# Pairing a minibinder with the strand edges of a FecR domain

An exposed β-strand poses a two-part chemical problem: its backbone needs hydrogen-bond partners, and its side chains need compatible neighbors. This site, on a FecR domain-containing protein from Burkholderiales, mixes hydrophobic strand residues with charged groups and short loops.

Target sequence: MPPLPFKPLLLAGLLLAAAPSFAQPGTPSRAGTYKDVVGEVFTVRGAQRLPAQPGDALQPADTVLTGETGSAAIVLRDGTELIVGPRSNTTLVRYAFDATTQEGNMLVQLLRGSLRYVTGLIGKLHPDKTEIKTPTLVVGVRGTDFIVETP

Starting minibinder, 77 residues: QIYYFDLELRPADDDSDHVVIIGPRDDDGERVYVVVRRDPESNRYDVLATRDPATFDELRELARRDPDALREYLRRR

All structures and changes in binding here come from computation, not measurement. Each round makes substitutions in the binder and compares the variant with the best design so far.

## Round 1: R25E

Loop residue R25 forms a salt bridge with target D145 and lies near target R116. Should R25E be considered a downgrade?

Yes, a predicted downgrade, with no reliable placement on the target. Glutamate probably brings an unwelcome negative charge toward D145.

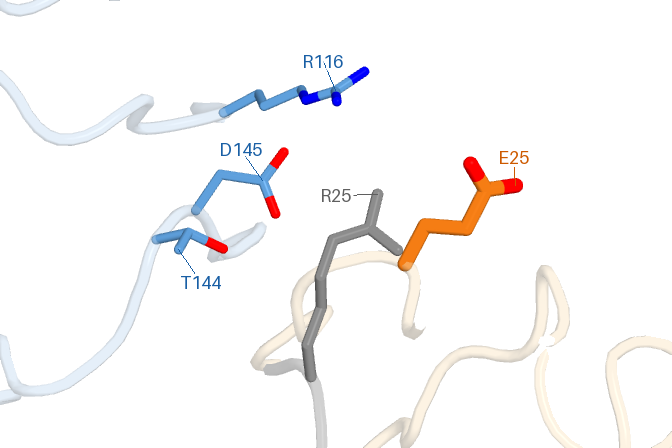
R25E overlaid on the earlier pose near target R116, T144 and D145, with the old side chain gray, the new one orange and target residues blue. Dashes in these pictures mark polar contacts in a single prediction; the text counts only contacts that most of the models share.

## Round 2: R10E and I21E

Strand residue R10 forms a salt bridge with target E131 and pairs backbones with target V138. On another strand, I21 pairs with target E149. Do R10E and I21E damage the interface?

Yes, predicted binding suffers badly, and the pose becomes uncertain. Each new glutamate could repel a target glutamate, though their effects cannot be separated.

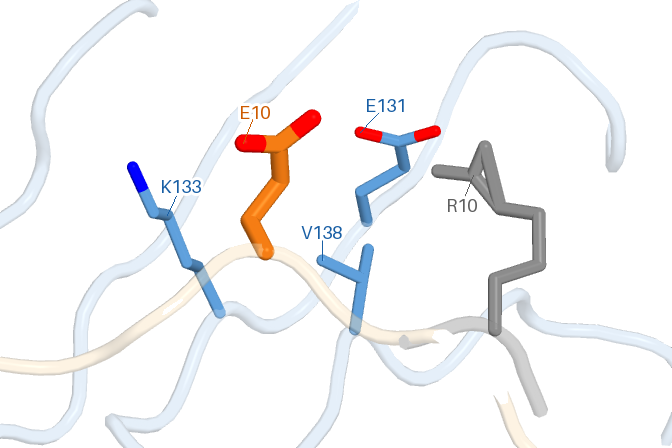
R10E overlaid on the earlier pose near target E131, K133 and V138.

## Round 3: L9Q

Strand residue L9 rests against target V139. Does L9Q send binding up, down or leave it flat?

Far down, in the prediction. No trustworthy complex emerges, plausibly because a polar amide is a poor partner for valine.

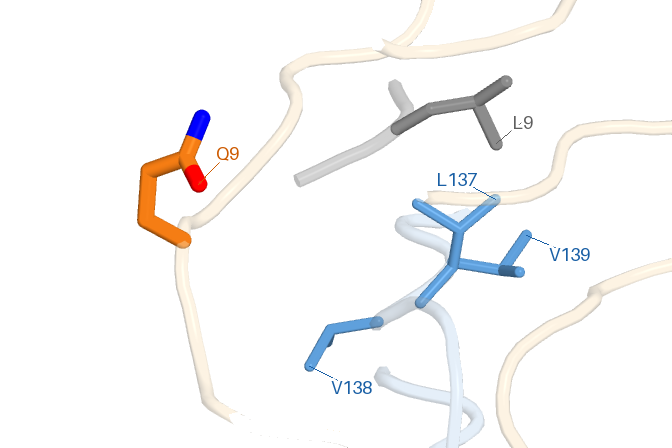
L9Q overlaid on the earlier pose near target L137, V138 and V139.

## Round 4: A12T and V20D

Loop residue A12 pairs backbones with target T136 and touches target L137. Strand residue V20 contacts both, plus target T134. Is the variant with A12T and V20D a step backward?

Yes, a large predicted one, and its position is unresolved. Burying aspartate against L137 is a likely cost, but threonine may also crowd the loop.

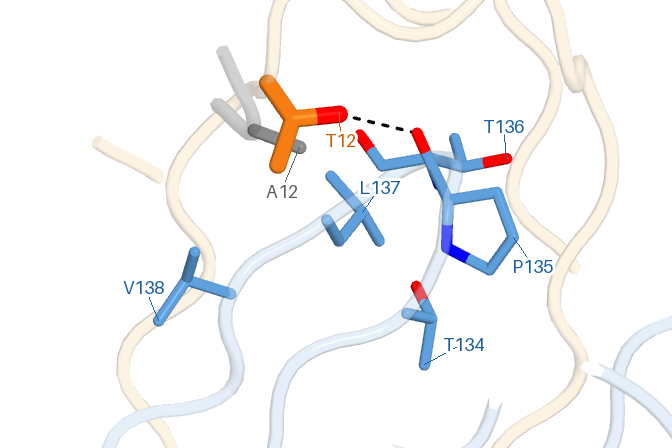
A12T with target T134 through V138.

## Round 5: E8W and R10Y

Strand residues E8 and R10 pair with target G140 and V138 and form salt bridges with target R142 and E131, respectively. Do E8W and R10Y harm the interface?

Yes, modelled binding falls sharply, leaving no dependable pose. Aromatic rings cannot replace the charge pairing, which may explain the combined loss.

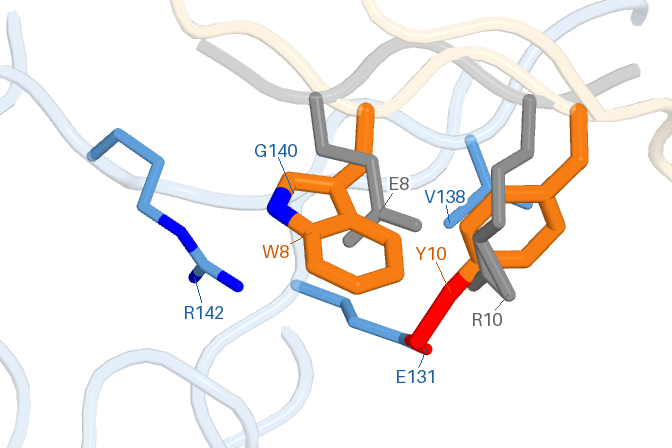
E8W and R10Y with target E131, V138, G140 and R142.

## Round 6: L7E

Strand residue L7 nestles against target V139 and F146. Up, down or flat: what does L7E do to binding?

Predicted binding goes far down, and the binder cannot be placed with confidence. A carboxylate here would probably shed water without gaining a polar partner.

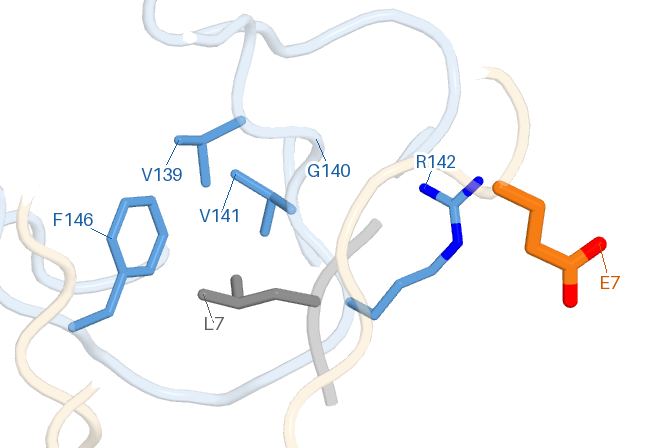
L7E overlaid on the earlier pose near target V139 through R142 and F146.

## Round 7: I21V and R60V

I21 pairs with the backbone of target E149, while helix residue R60 forms a salt bridge with its side chain. Do I21V and R60V amount to a downgrade?

Yes, a severe one by prediction, with the pose in doubt. Valine can still pair backbones, so the lost salt bridge is a plausible but unproven cause.

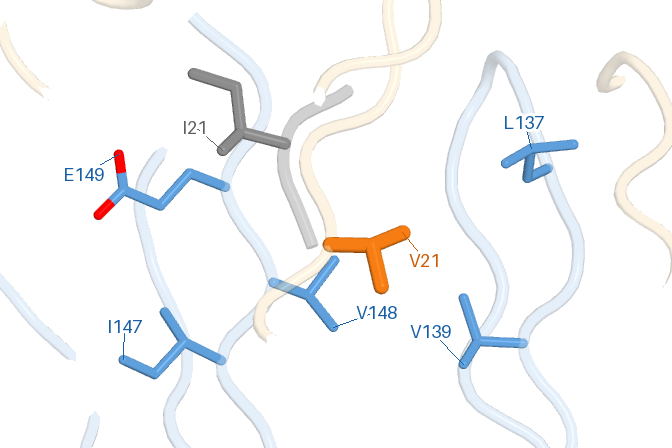
I21V overlaid on the earlier pose near target L137, V139 and I147 through E149.

## Round 8: D14W and V19L

In the binder's loop, D14 touches target P135, and V19 has a backbone hydrogen bond to target T150. Do D14W and V19L hurt the interface?

Yes, binding is expected to suffer, and no convincing pose is found. The larger side chains may fit this loop poorly.

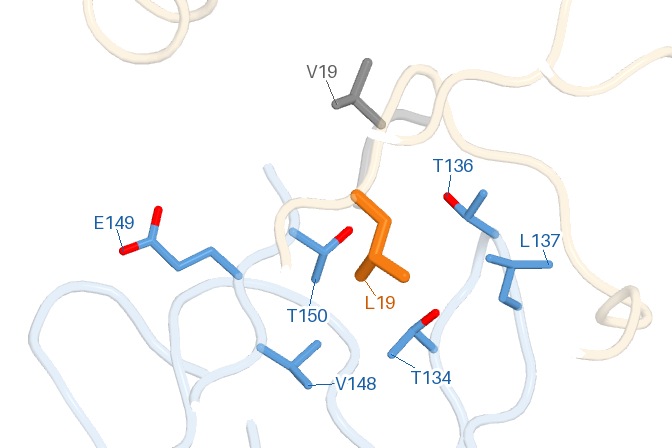
V19L with target T134, T136, L137 and V148 through T150.

## Round 9: D6G and H18D

Loop residue D6 pairs backbones with target R142 and G143. H18 touches target P135 and has a backbone hydrogen bond to target T136. Which way do D6G and H18D move binding?

Up, the prediction says, and both are carried forward. G6 only grazes R142, while D18 keeps the bond to T136. The contacts do not explain this gain, and neither substitution can claim it alone.

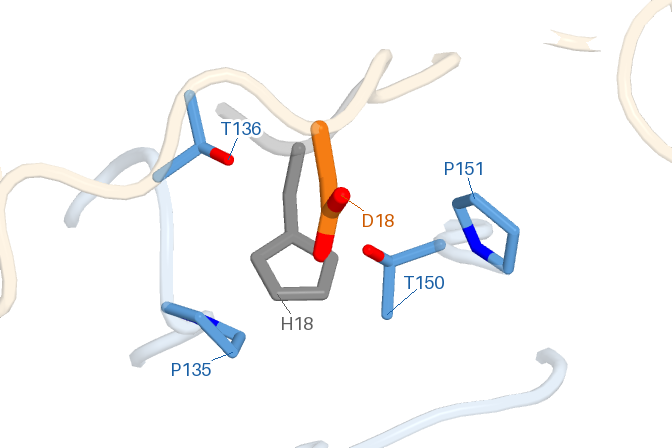
H18D with target P135, T136, T150 and P151.

## Round 10: I21V and R60L

I21 and R60 again meet target E149, through backbone pairing and a salt bridge. Is combining I21V with R60L a downgrade from the best design so far?

Yes, a large predicted downgrade, without a settled pose. Leucine cannot pair with the charge of E149 either, but I21V accompanies both replacements of R60, so the cause stays open.

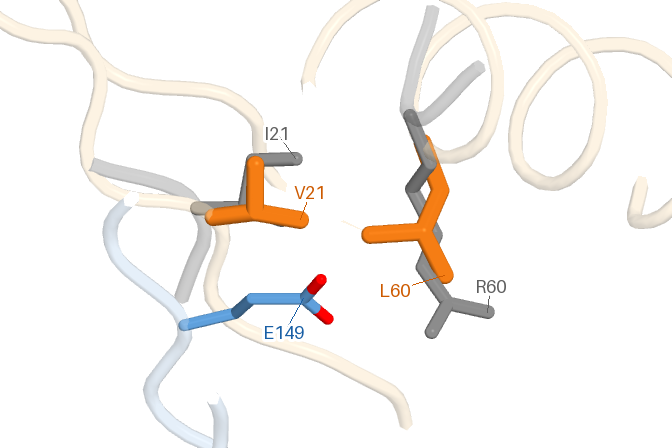
I21V and R60L with target E149.

## Round 11: I21Y

I21 meets target E149 through its backbone. Does I21Y damage the interface?

No, it likely benefits modelled binding, and it is kept. Y21 preserves the pairing and also lies against E149, so the ring probably adds useful contact surface. Elsewhere, binder Y45 gains contact with target T136, while R60 stops nestling against E149.

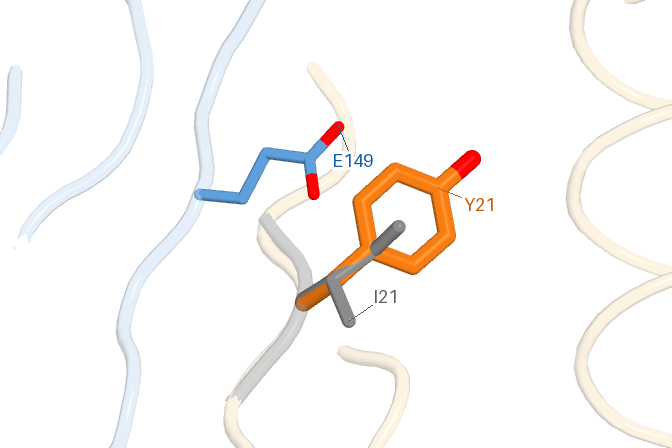
I21Y with target E149.

## Round 12: D15G

Loop residue D15 only brushes target P135. Is binding up, down or flat with D15G?

Far down, as computed. G15 makes no lasting contact with the target. So small a contact change does not explain the drop, though glycine may loosen the loop.

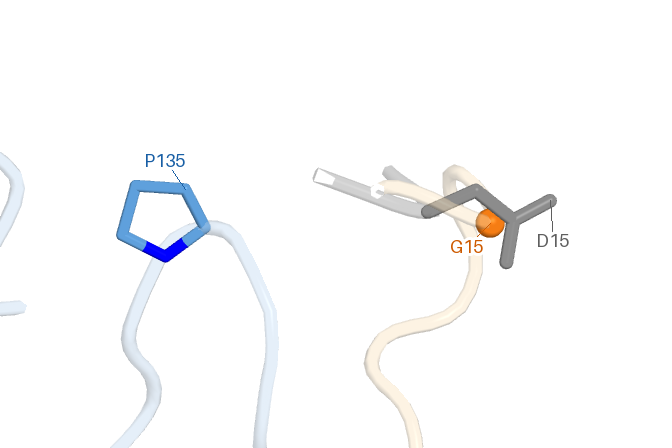
D15G with target P135.

## Round 13: Y3E

Y3, on the binder's first strand, makes only glancing contact with target R142. Should Y3E count as a downgrade?

Yes, a steep predicted one, with no reliable pose despite the opposite charge on R142. The contacts give little explanation; tyrosine may support the binder's own fold.

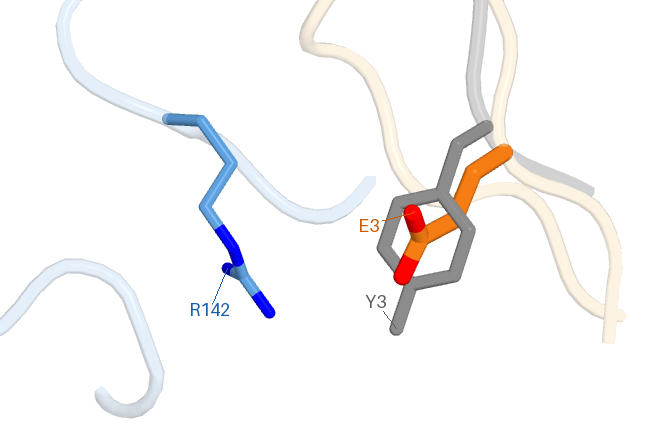
Y3E with target R142.

## Round 14: G6L and R31A

In the best design so far, G6 pairs backbones with target R142. Loop residue R31 forms a salt bridge with target D145, near target R116. Do G6L and R31A impair the interface?

Yes, predicted binding suffers greatly, and the placement becomes unclear. Leucine may strain the loop, alanine gives up the salt bridge, and either could matter.

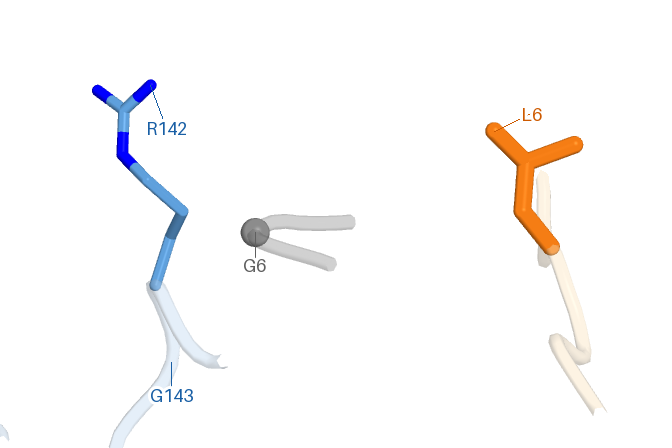
G6L overlaid on the earlier pose near target R142 and G143.

## Round 15: G23R

Strand residue G23 pairs backbones with target I147. How does G23R affect binding: up, down or flat?

Up, by prediction, so R23 stays. It retains the pairing and adds contact with I147. With no new salt bridge, the benefit probably comes from arginine's long hydrocarbon stem, and perhaps its greater suitability for a strand.

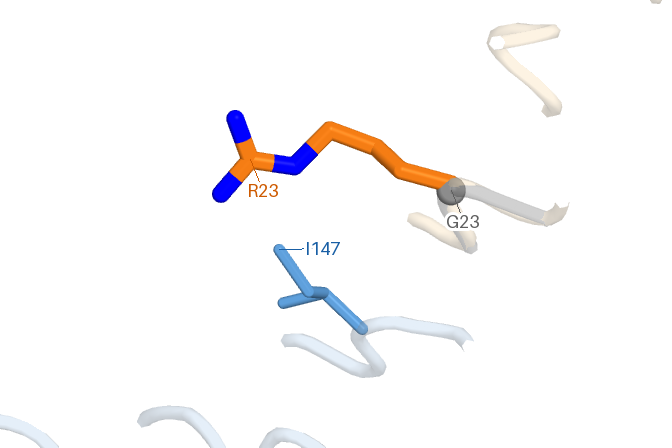
G23R with target I147.

## Round 16: S16F

Loop residue S16 sits against target P135. Is S16F a step down from the best design so far?

Yes, a predicted step down. F16 still touches P135, and binder L9 and Y21 gain contact with target L137 and P151, respectively. However, binder D14 loses P135, D18 loses its hydrogen bond to target T136, and Y45 also loses T136. The ring seems to disturb the loop's fit.

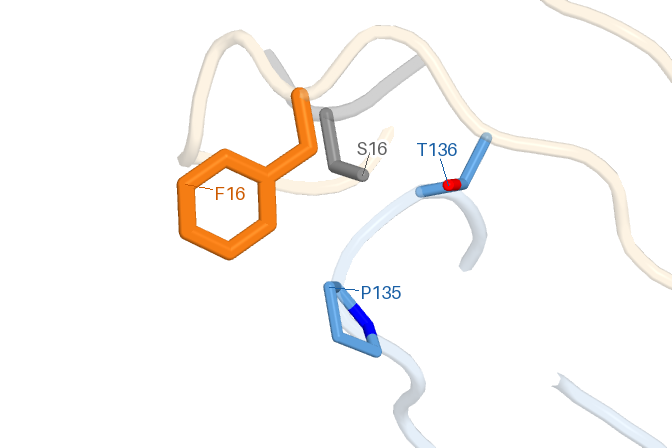
S16F with target P135 and T136.

## Round 17: V19P and R25Y

V19 now touches target P151, while R25 retains its salt bridge with target D145, near target R116. Do V19P and R25Y damage the interface?

No, they likely benefit computed binding, and both are carried forward. P19 keeps the P151 contact and has a backbone hydrogen bond to target T150. Y25 hardly reaches D145, and binder L9 gains target L137.

Proline may stiffen the loop, and tyrosine may relieve repulsion from R116, but neither is tried alone. The salt bridge appears dispensable here, suggesting that round 1 suffered mainly from the added negative charge.

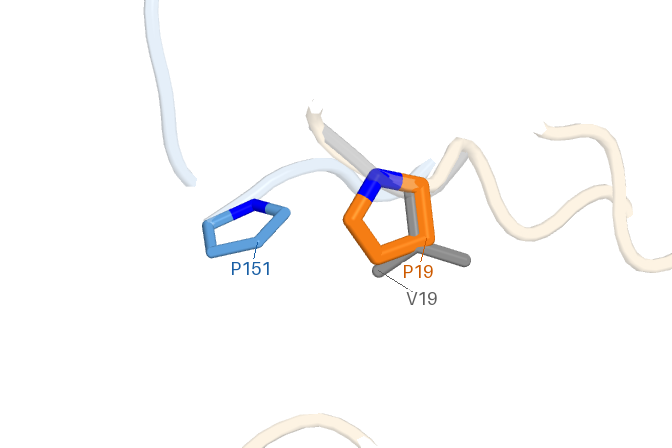
V19P with target P151.

## Round 18: E8F and S16T

E8 pairs backbones with target G140 and forms a salt bridge with target R142. S16 touches target P135 and now hydrogen-bonds to target T136. Do E8F and S16T take binding up, down or nowhere?

Far down, in the model. F8 keeps the pairing but loses the salt bridge, and T16 touches P135 and T136 without the hydrogen bond. Binder V20 gains target T134, while Y45 loses T136. The missing polar interactions may be responsible, individually or together.

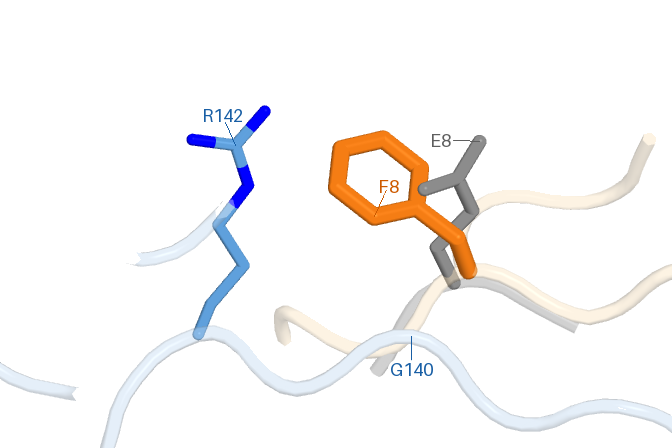
E8F with target G140 and R142.

## What this target wants

The best design overall comes from round 17 and carries D6G, H18D, V19P, I21Y, G23R and R25Y. It is predicted to bind far better than the start, with a confidently modelled interface.

Final sequence: QIYYFGLELRPADDDSDDPVYIRPYDDDGERVYVVVRRDPESNRYDVLATRDPATFDELRELARRDPDALREYLRRR

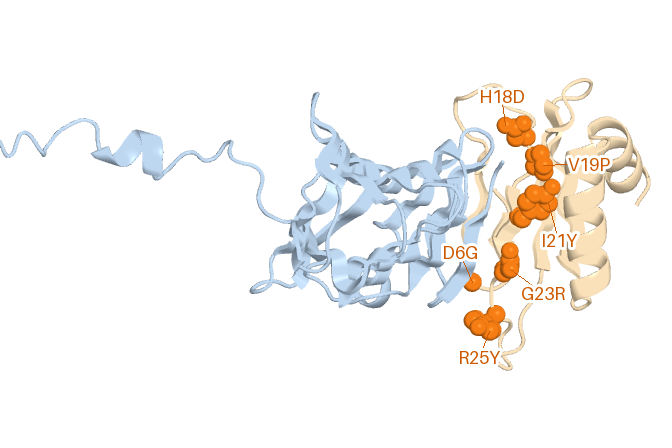
The final complex, with the target pale blue, the binder pale orange and side chains that differ from the start as orange spheres.

The predictions favor backbone pairing along both target strands: binder positions 6, 8, 10 and 12 with target R142, G140, V138 and T136, and binder positions 21 and 23 with target E149 and I147.

They favor hydrophobic side chains at binder L7, L9 and V20, covering target L137, V139 and F146, along with tyrosine at 21 and arginine at 23 for added contact. Binder E8, R10 and R60 supply opposite charges for target R142, E131 and E149, and seem worth keeping, although each is changed only alongside another substitution. Near target P135, T136 and P151, the favored binder loop has a small S16, D18 and P19.

The predictions disfavor polar or charged groups against the hydrophobic patch, a negative charge at binder position 25 and a bulky ring at 16. They also argue for preserving binder Y3 and D15, even though both make little contact with the target.